# Designing a minibinder against a mosquito SRR1-like protein

The binder covers a surface made largely of loops, edged by short stretches of helix and strand, on an SRR1-like domain-containing protein from Culicinae mosquitoes. All structures here, and all verdicts on whether binding rises, falls or holds, come from computation rather than measurement.

Target sequence: MSNTEPSPSSADGFISVCRAKGKRRGQKASERKVHSKSEPVGTEERASAEFVPVFRRIAEAECDLQESSFFTGAIEKILPVLKQGHIREIVCLGLGKLAECNISRYQLAFVRCLQRRLALEKVQYFDPVFTSREKEILRQLDGIVLEENLEGKYAAKQNTLFYLPHCPKQISNNLLWKNWNLDKLGRIYLICNSFEQIITNSPERFLQNNAHYILQIAKNTVEVPIENNFKYTDIFNDTSFHYFNTTLLQSKGSSFWEATEPNYTVEDLELITKTKSLHLTGNGLKNAAKIAD

Starting binder, 86 residues: DDDDDYRVVQVKPYPRGDDEESRRYGRRIRELVRELDRIDDPGSREYRRLLAEYYRVRRLPKYYIYYVRDRRGRIYPVRYDDRDRF

Modelled complex:
Amino acid sequence: MSNTEPSPSSADGFISVCRAKGKRRGQKASERKVHSKSEPVGTEERASAEFVPVFRRIAEAECDLQESSFFTGAIEKILPVLKQGHIREIVCLGLGKLAECNISRYQLAFVRCLQRRLALEKVQYFDPVFTSREKEILRQLDGIVLEENLEGKYAAKQNTLFYLPHCPKQISNNLLWKNWNLDKLGRIYLICNSFEQIITNSPERFLQNNAHYILQIAKNTVEVPIENNFKYTDIFNDTSFHYFNTTLLQSKGSSFWEATEPNYTVEDLELITKTKSLHLTGNGLKNAAKIAD
Amino acid sequence: DDDDDYRVVQVKPYPRGDDEESRRYGRRIRELVRELDRIDDPGSREYRRLLAEYYRVRRLPKYYIYYVRDRRGRIYPVRYDDRDRF
């Protein structure tokens, strides 16, 4: 844990990197503690003492959400659709560093509160940035930690909610490609960055190469925006619930269903792959040639 | 700036929130997208100029969170902070 960083909204432990005249700034991450917490109860007493502060903060985030008009409003729109869809599992990608990042803890809290409302026993988690700490925290919360980085290429074998909070658009695009037929798309319920915003905020040439399946499905997507009215405005911003209109999709001809695995260009690529390196410096971002590893 | 050379291992893209400054950035981005989409030749000087402006506005910190690995192998979140005038 590091010192609190003063910025317009620095409750999340981010480290600022200054450009131009800026000197080195990548060394501070901070998290503010609130004194006088309520005592742990029940099975929390068996958790490692090392993780007690993190479990306490996650519980606080869950309580904050459960009491908020934000979560009530979001659930009112989402839960009926998911229950009618008979969701059998949740796959959650991209939470980030739970011990260091308040955004990550609130995004976890959201999916855990939703898991309870759906009465699902387990949630599957993955993020390439998870360390043994994140994995152990999630396992102690009865999560299943996936070990392979599929880059979102998960086959939907049953009705699944995919929760991709602030993930690169390529993760959603890969998920769509992997499931590009009527039956499989009908199994997918997706909370991720707004497709409408992705489409309107990117040049079409880039979308054709780097979000092709998002572009193709857009007119057959039911998108339900999640109103960004939580007390922290940078946790759930730009998030929508998406599912697909299978009645409209039935009218699509065979050429619509022809699918080629995405092969991304570098111009608008958010996903970090084995063939792309990106470095963050005081002079801005730069791409590097593929590095043999 | 060798001390600041961090390898990016993940990006979490999101637009700015719903305040007025964020809406201004969003309008500017959409304006640039419309101009870029009108130009037939992506190799033209005008297209390249507009594209450079698009990337400048798009990389402002409130649109991206980066996870980076330092020389010691630690992974942590950063926000890109461009102090140039916007």

At the outset, the binder's first strand runs past target H166 and P168, its two helices lie over target N201 to F206, and its third strand reaches target K97 and V129. Each trial modifies the best design so far, the incumbent, and is compared with it.

## Trial 1: Y54->W

With Y54->W in the binder's second helix, the modelled interaction gets stronger. Tyrosine hydrogen-bonds to the backbone of target N201 and rests against P203. Tryptophan keeps both contacts and adds target S202 and F206, although binder R30 loses touch with target T200. The larger indole ring probably covers this patch more fully while still offering a hydrogen-bond donor. This design becomes the incumbent.

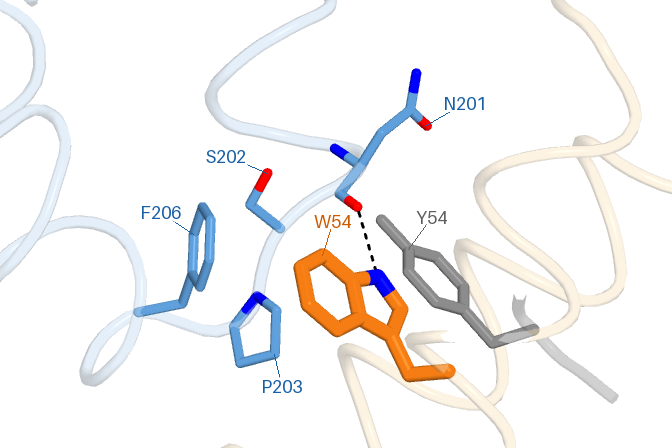
Y54->W beside target N201, S202, P203 and F206, with the old side chain gray, the new one orange and target residues blue. Throughout, dashed lines are the polar contacts of just the one model drawn; the discussion ignores those that don't recur across predictions.

## Trial 2: P42->G and W54->Y

Combining P42->G with W54->Y makes the modelled interaction much weaker. Loop residue P42 lies against target R205, which glycine only grazes. Tyrosine at 54 gives up target S202 and F206, and binder Y14 leaves target H166. Undoing the tryptophan presumably explains part of the drop, and replacing a rigid proline with flexible glycine may add to it. Neither substitution is kept.

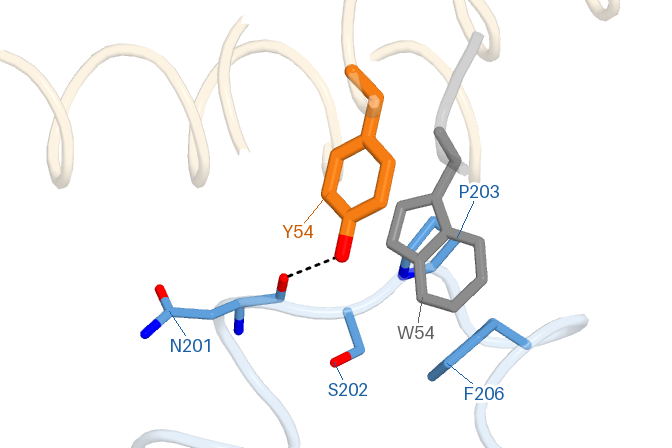
W54->Y with target N201, S202, P203 and F206.

## Trial 3: G17->Q

G17->Q leaves the modelled interaction about the same. This loop position trades a marginal contact with target N237 for an equally faint one with T233, so glutamine seems to find little to hold. The incumbent stays.

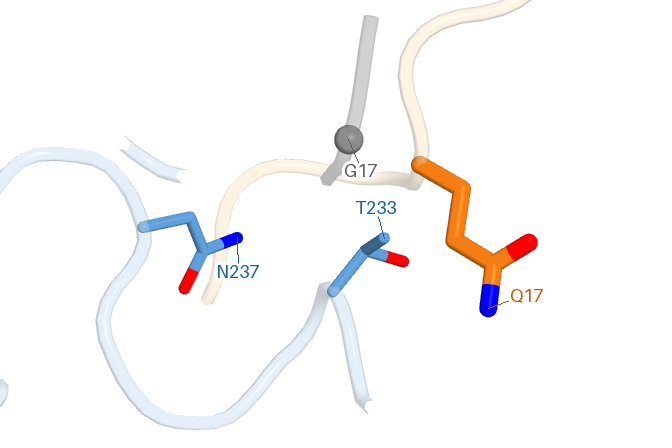
G17->Q near target T233 and N237.

## Trial 4: P13->I

P13->I, in the first strand, strengthens the modelled interaction. Proline sits against target C167, P168 and E270. Isoleucine retains the last two and forms a backbone-to-backbone hydrogen bond with target H166. Proline has no amide hydrogen to donate, so replacing it plausibly lets the strand pair with the target. As the binder resettles, its V11 meets target P168, while its Q10 and Y64 hydrogen-bond to target D127 and E270, respectively. The substitution is carried forward.

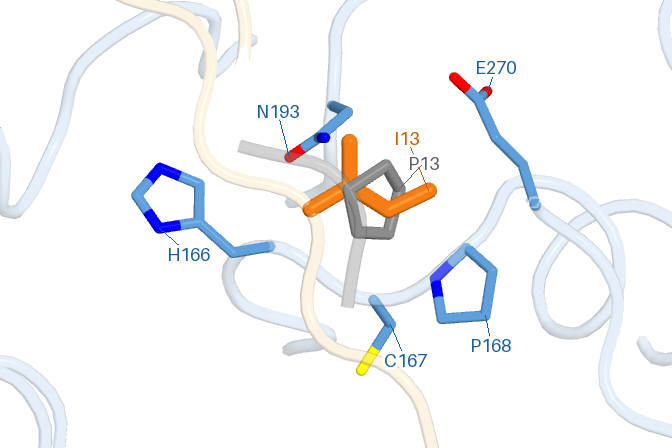
P13->I among target H166, C167, P168, N193 and E270.

## Trial 5: V33->Y

After V33->Y, the modelled interaction is far weaker. Valine, on the first helix, nestles against target N201, S202 and P203. With tyrosine the binder cannot be placed reliably, so there are no new contacts to interpret. The ring may simply be too bulky for this spot. Valine stays.

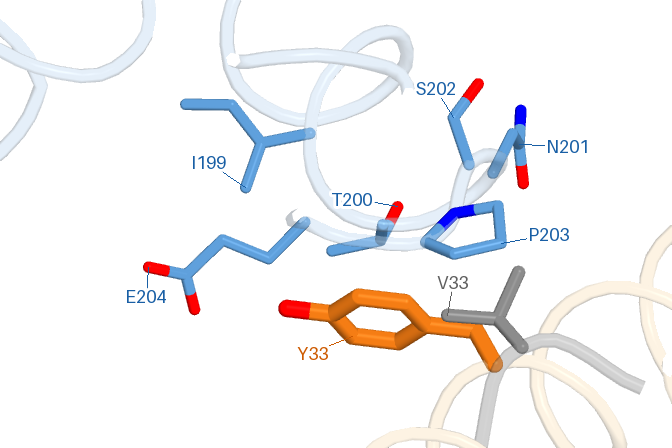
V33->Y beside the target segment from I199 to E204.

## Trial 6: D18->G and Y66->F

Together, D18->G and Y66->F give a stronger modelled interaction. Loop position 18 has no lasting contact with the target in either form. On the second strand, Y66 hydrogen-bonds to the backbone of target L269 and leans on L278, whereas phenylalanine makes nonpolar contact with both leucines. Binder Y64 also reaches target L269, and the backbone of binder I13 bonds to target N193.

A purely hydrophobic ring may suit the leucines better, but glycine could also help by relaxing its loop, and the two effects cannot be separated. Both substitutions enter the incumbent.

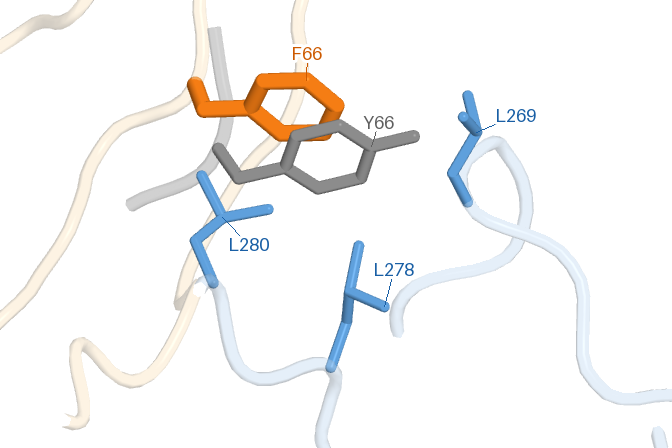
Y66->F with target L269, L278 and L280.

## Trial 7: R85->P

R85->P makes no appreciable difference to the modelled interaction. Arginine, near the binder's C-terminus, hydrogen-bonds to the backbone of target I15, while proline makes no persistent contact. That peripheral bond appears dispensable. The incumbent is retained.

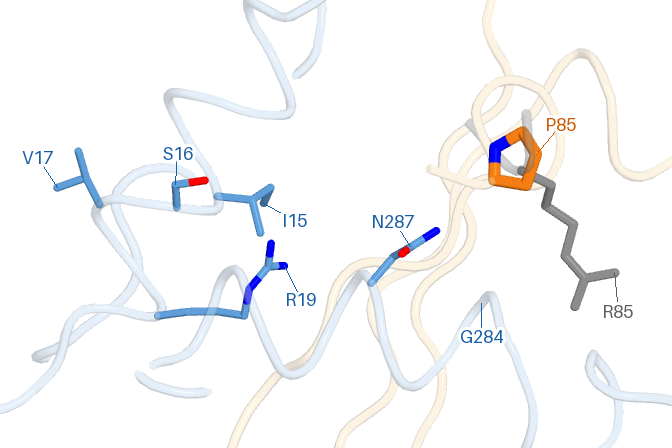
R85->P near target I15, S16, V17 and R19.

## Trial 8: R58->A and V68->Q

The modelled interaction weakens sharply with R58->A and V68->Q. From the second helix, R58 forms salt bridges with target D268 and E270, despite the like charge of nearby K169. Alanine loses these, and glutamine on the second strand loses valine's light touch on target L280. The binder adopts a different pose altogether. The missing salt bridges are the likelier cause, though neither substitution is tested alone. Both are discarded.

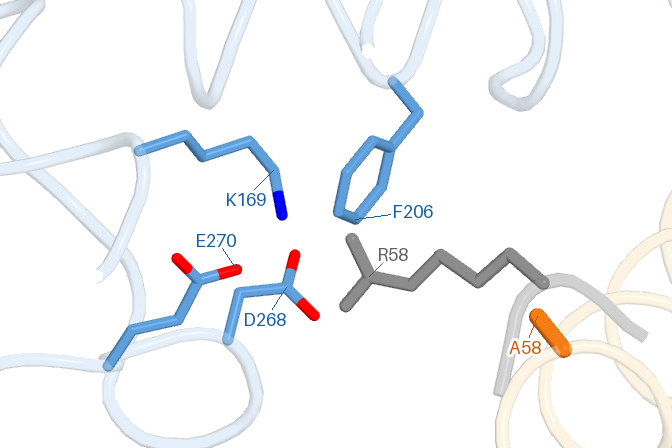
R58->A with target K169, F206, D268 and E270.

## Trial 9: R30->T

R30->T yields a much weaker modelled interaction. Arginine only brushes target T200 and N201, and threonine still brushes N201, so local contacts do not explain the drop. Elsewhere, binder I13 loses its bond to target N193, and binder R58 and Y64 each lose a contact with target E270. Threonine, a poor helix former, may disturb the first helix and how the binder sits. Arginine remains.

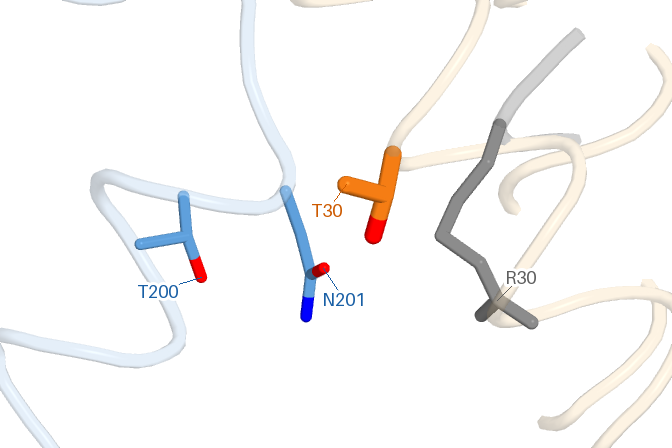
R30->T beside target T200 and N201.

## Trial 10: V9->T

With V9->T, the modelled interaction becomes far weaker. Valine, in the first strand, skims target P128, V129 and I272, while threonine holds none of them consistently. Binder Q10 and K12 gain contacts, but I13 loses its bond to target N193 and R58 its close fit against target E270. Swapping a methyl for a hydroxyl may unsettle a nonpolar environment, though such faint contacts hardly account for so large a loss. The incumbent stands.

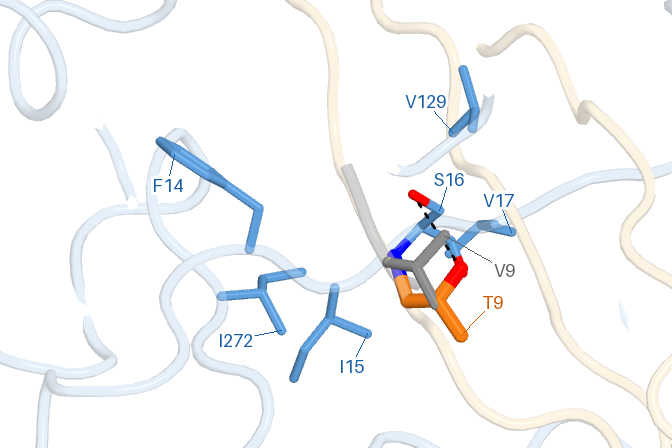
V9->T with target F14 to V17, V129 and I272.

## Trial 11: R79->I

The modelled interaction holds roughly steady with R79->I. On the third strand, arginine just reaches target I291 and isoleucine just reaches L285. Neither seems to contribute much, and the substitution is not adopted.

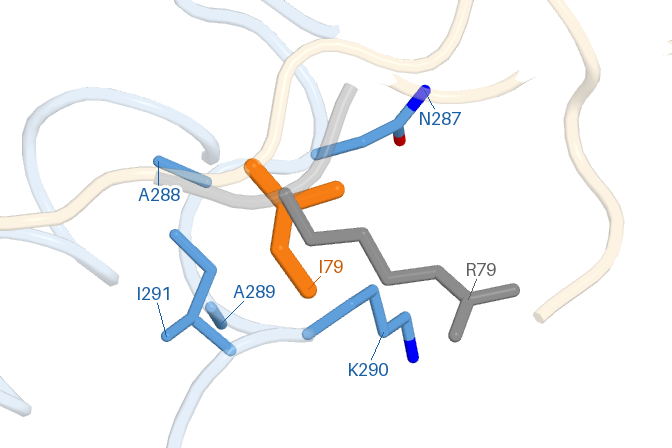
R79->I near target N287 to I291.

## Trial 12: R7->E

R7->E leaves the modelled interaction essentially unchanged. This first-strand arginine lies at the fringe of target K274 and S277, and glutamate at the fringe of T275. No salt bridge to the lysine appears, which may be why reversing the charge matters so little. The incumbent keeps R7.

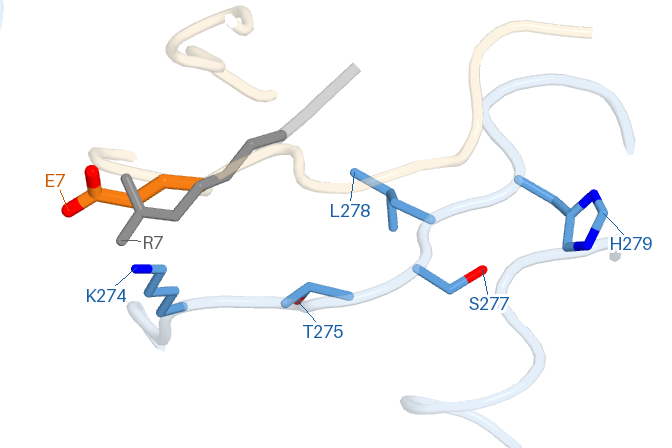
R7->E near target K274, T275, S277, L278 and H279.

## Trial 13: V78->R

V78->R weakens the modelled interaction. Valine on the third strand contacts target L285, whereas arginine lies against target F14 and L280. Meanwhile, binder V11 and I13 come away from target P168, and I13 loses its backbone bond with target H166. A long, charged side chain among hydrophobic residues may displace the binder at the first strand's expense. Valine is retained.

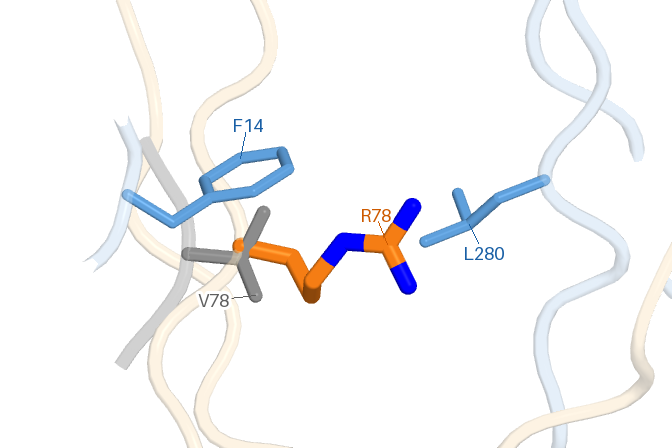
V78->R with target F14 and L280, the old binder laid onto the new pose.

## Trial 14: D5->N and V33->D

Pairing D5->N with V33->D leaves the modelled interaction much weaker. Loop position 5 hydrogen-bonds to target H279 either way. Aspartate at 33 keeps target P203 and bonds to the E204 backbone, but gives up N201 and S202. Binder D37 exchanges its bond to target E204 for a salt bridge with R205, and binder L36 and I39 lose their holds on target P203 and R205. A charge in valine's snug site is the more plausible culprit, although the pair is not separated. Neither is kept.

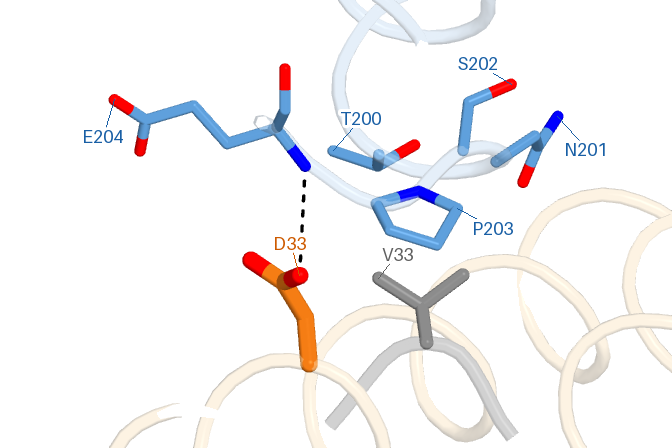
V33->D against target T200 to E204.

## Trial 15: I75->N

The modelled interaction gets weaker with I75->N. Both residues bond to target K97 through the backbone of the third strand, but only isoleucine also presses against K97 and V129. The polar amide seems a poor replacement for that hydrophobic contact. The incumbent stays.

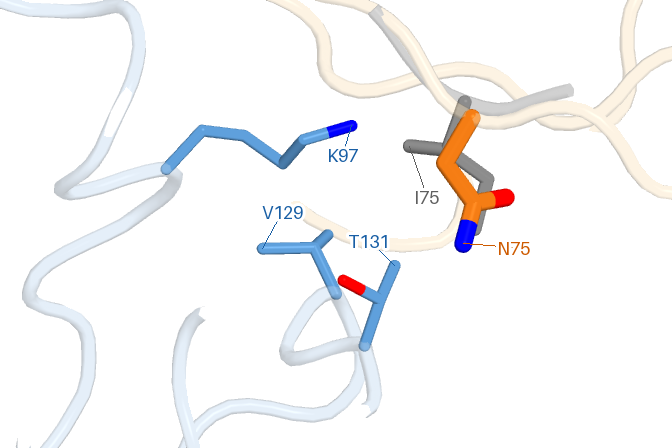
I75->N with target K97, V129 and T131.

## Trial 16: P77->M

P77->M has little net effect on the modelled interaction. Proline on the third strand grazes target I291, while methionine reaches target C18. Binder I75 loses its contacts with target K97, so gain and loss may cancel. The substitution is not carried forward.

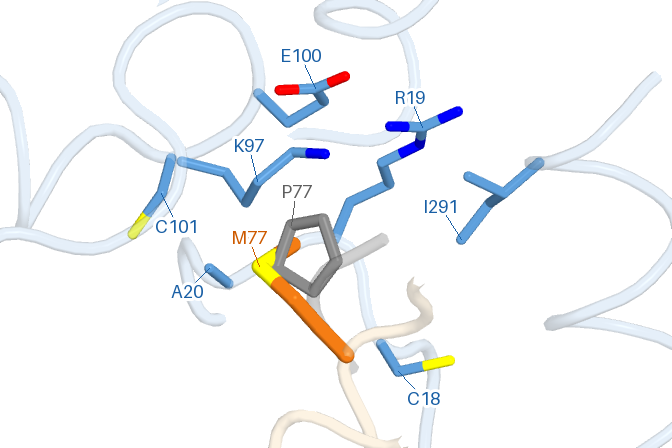
P77->M near target C18, K97 and I291.

## The resulting design

The best design comes from trial 6 and carries P13->I, D18->G, Y54->W and Y66->F. Its modelled interaction is far stronger than that of the starting binder, and its interface is predicted with confidence.

Final sequence: DDDDDYRVVQVKIYPRGGDEESRRYGRRIRELVRELDRIDDPGSREYRRLLAEWYRVRRLPKYYIFYVRDRRGRIYPVRYDDRDRF

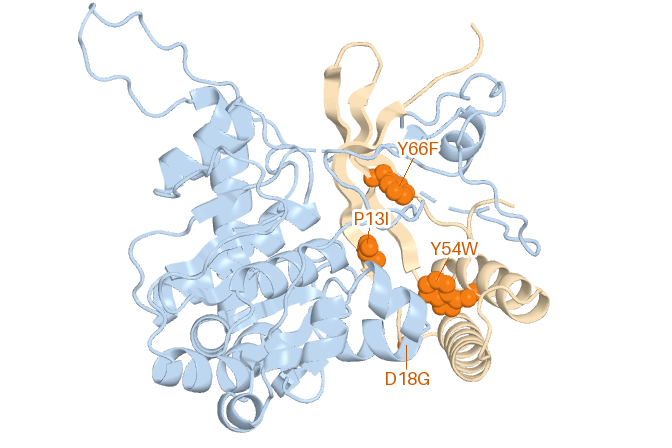
The whole final complex, with the target pale blue, the binder pale orange and side chains that differ from the start as orange spheres.

## What this target wants from a binder

Along target N201 to F206, the predictions favor tryptophan at binder position 54 and a compact, nonpolar valine at 33. Beside target H166 and P168, they favor isoleucine at 13, with its backbone free to hydrogen-bond. Hydrophobic side chains suit 75, against target K97 and V129, and 78, against target L285. With less certainty, since these were changed only in pairs, they favor arginine at 58 for target D268 and E270, phenylalanine at 66 for target L269 and L278, and proline at 42 for target R205.

The predictions argue against bulk, and probably charge, at binder position 33, as well as asparagine at 75 and arginine at 78. Threonine at 9 or 30 is also disfavored, even though both positions have little direct contact. Binder positions 7, 17, 77, 79 and 85 tolerate the substitutions tried, with no predicted gain.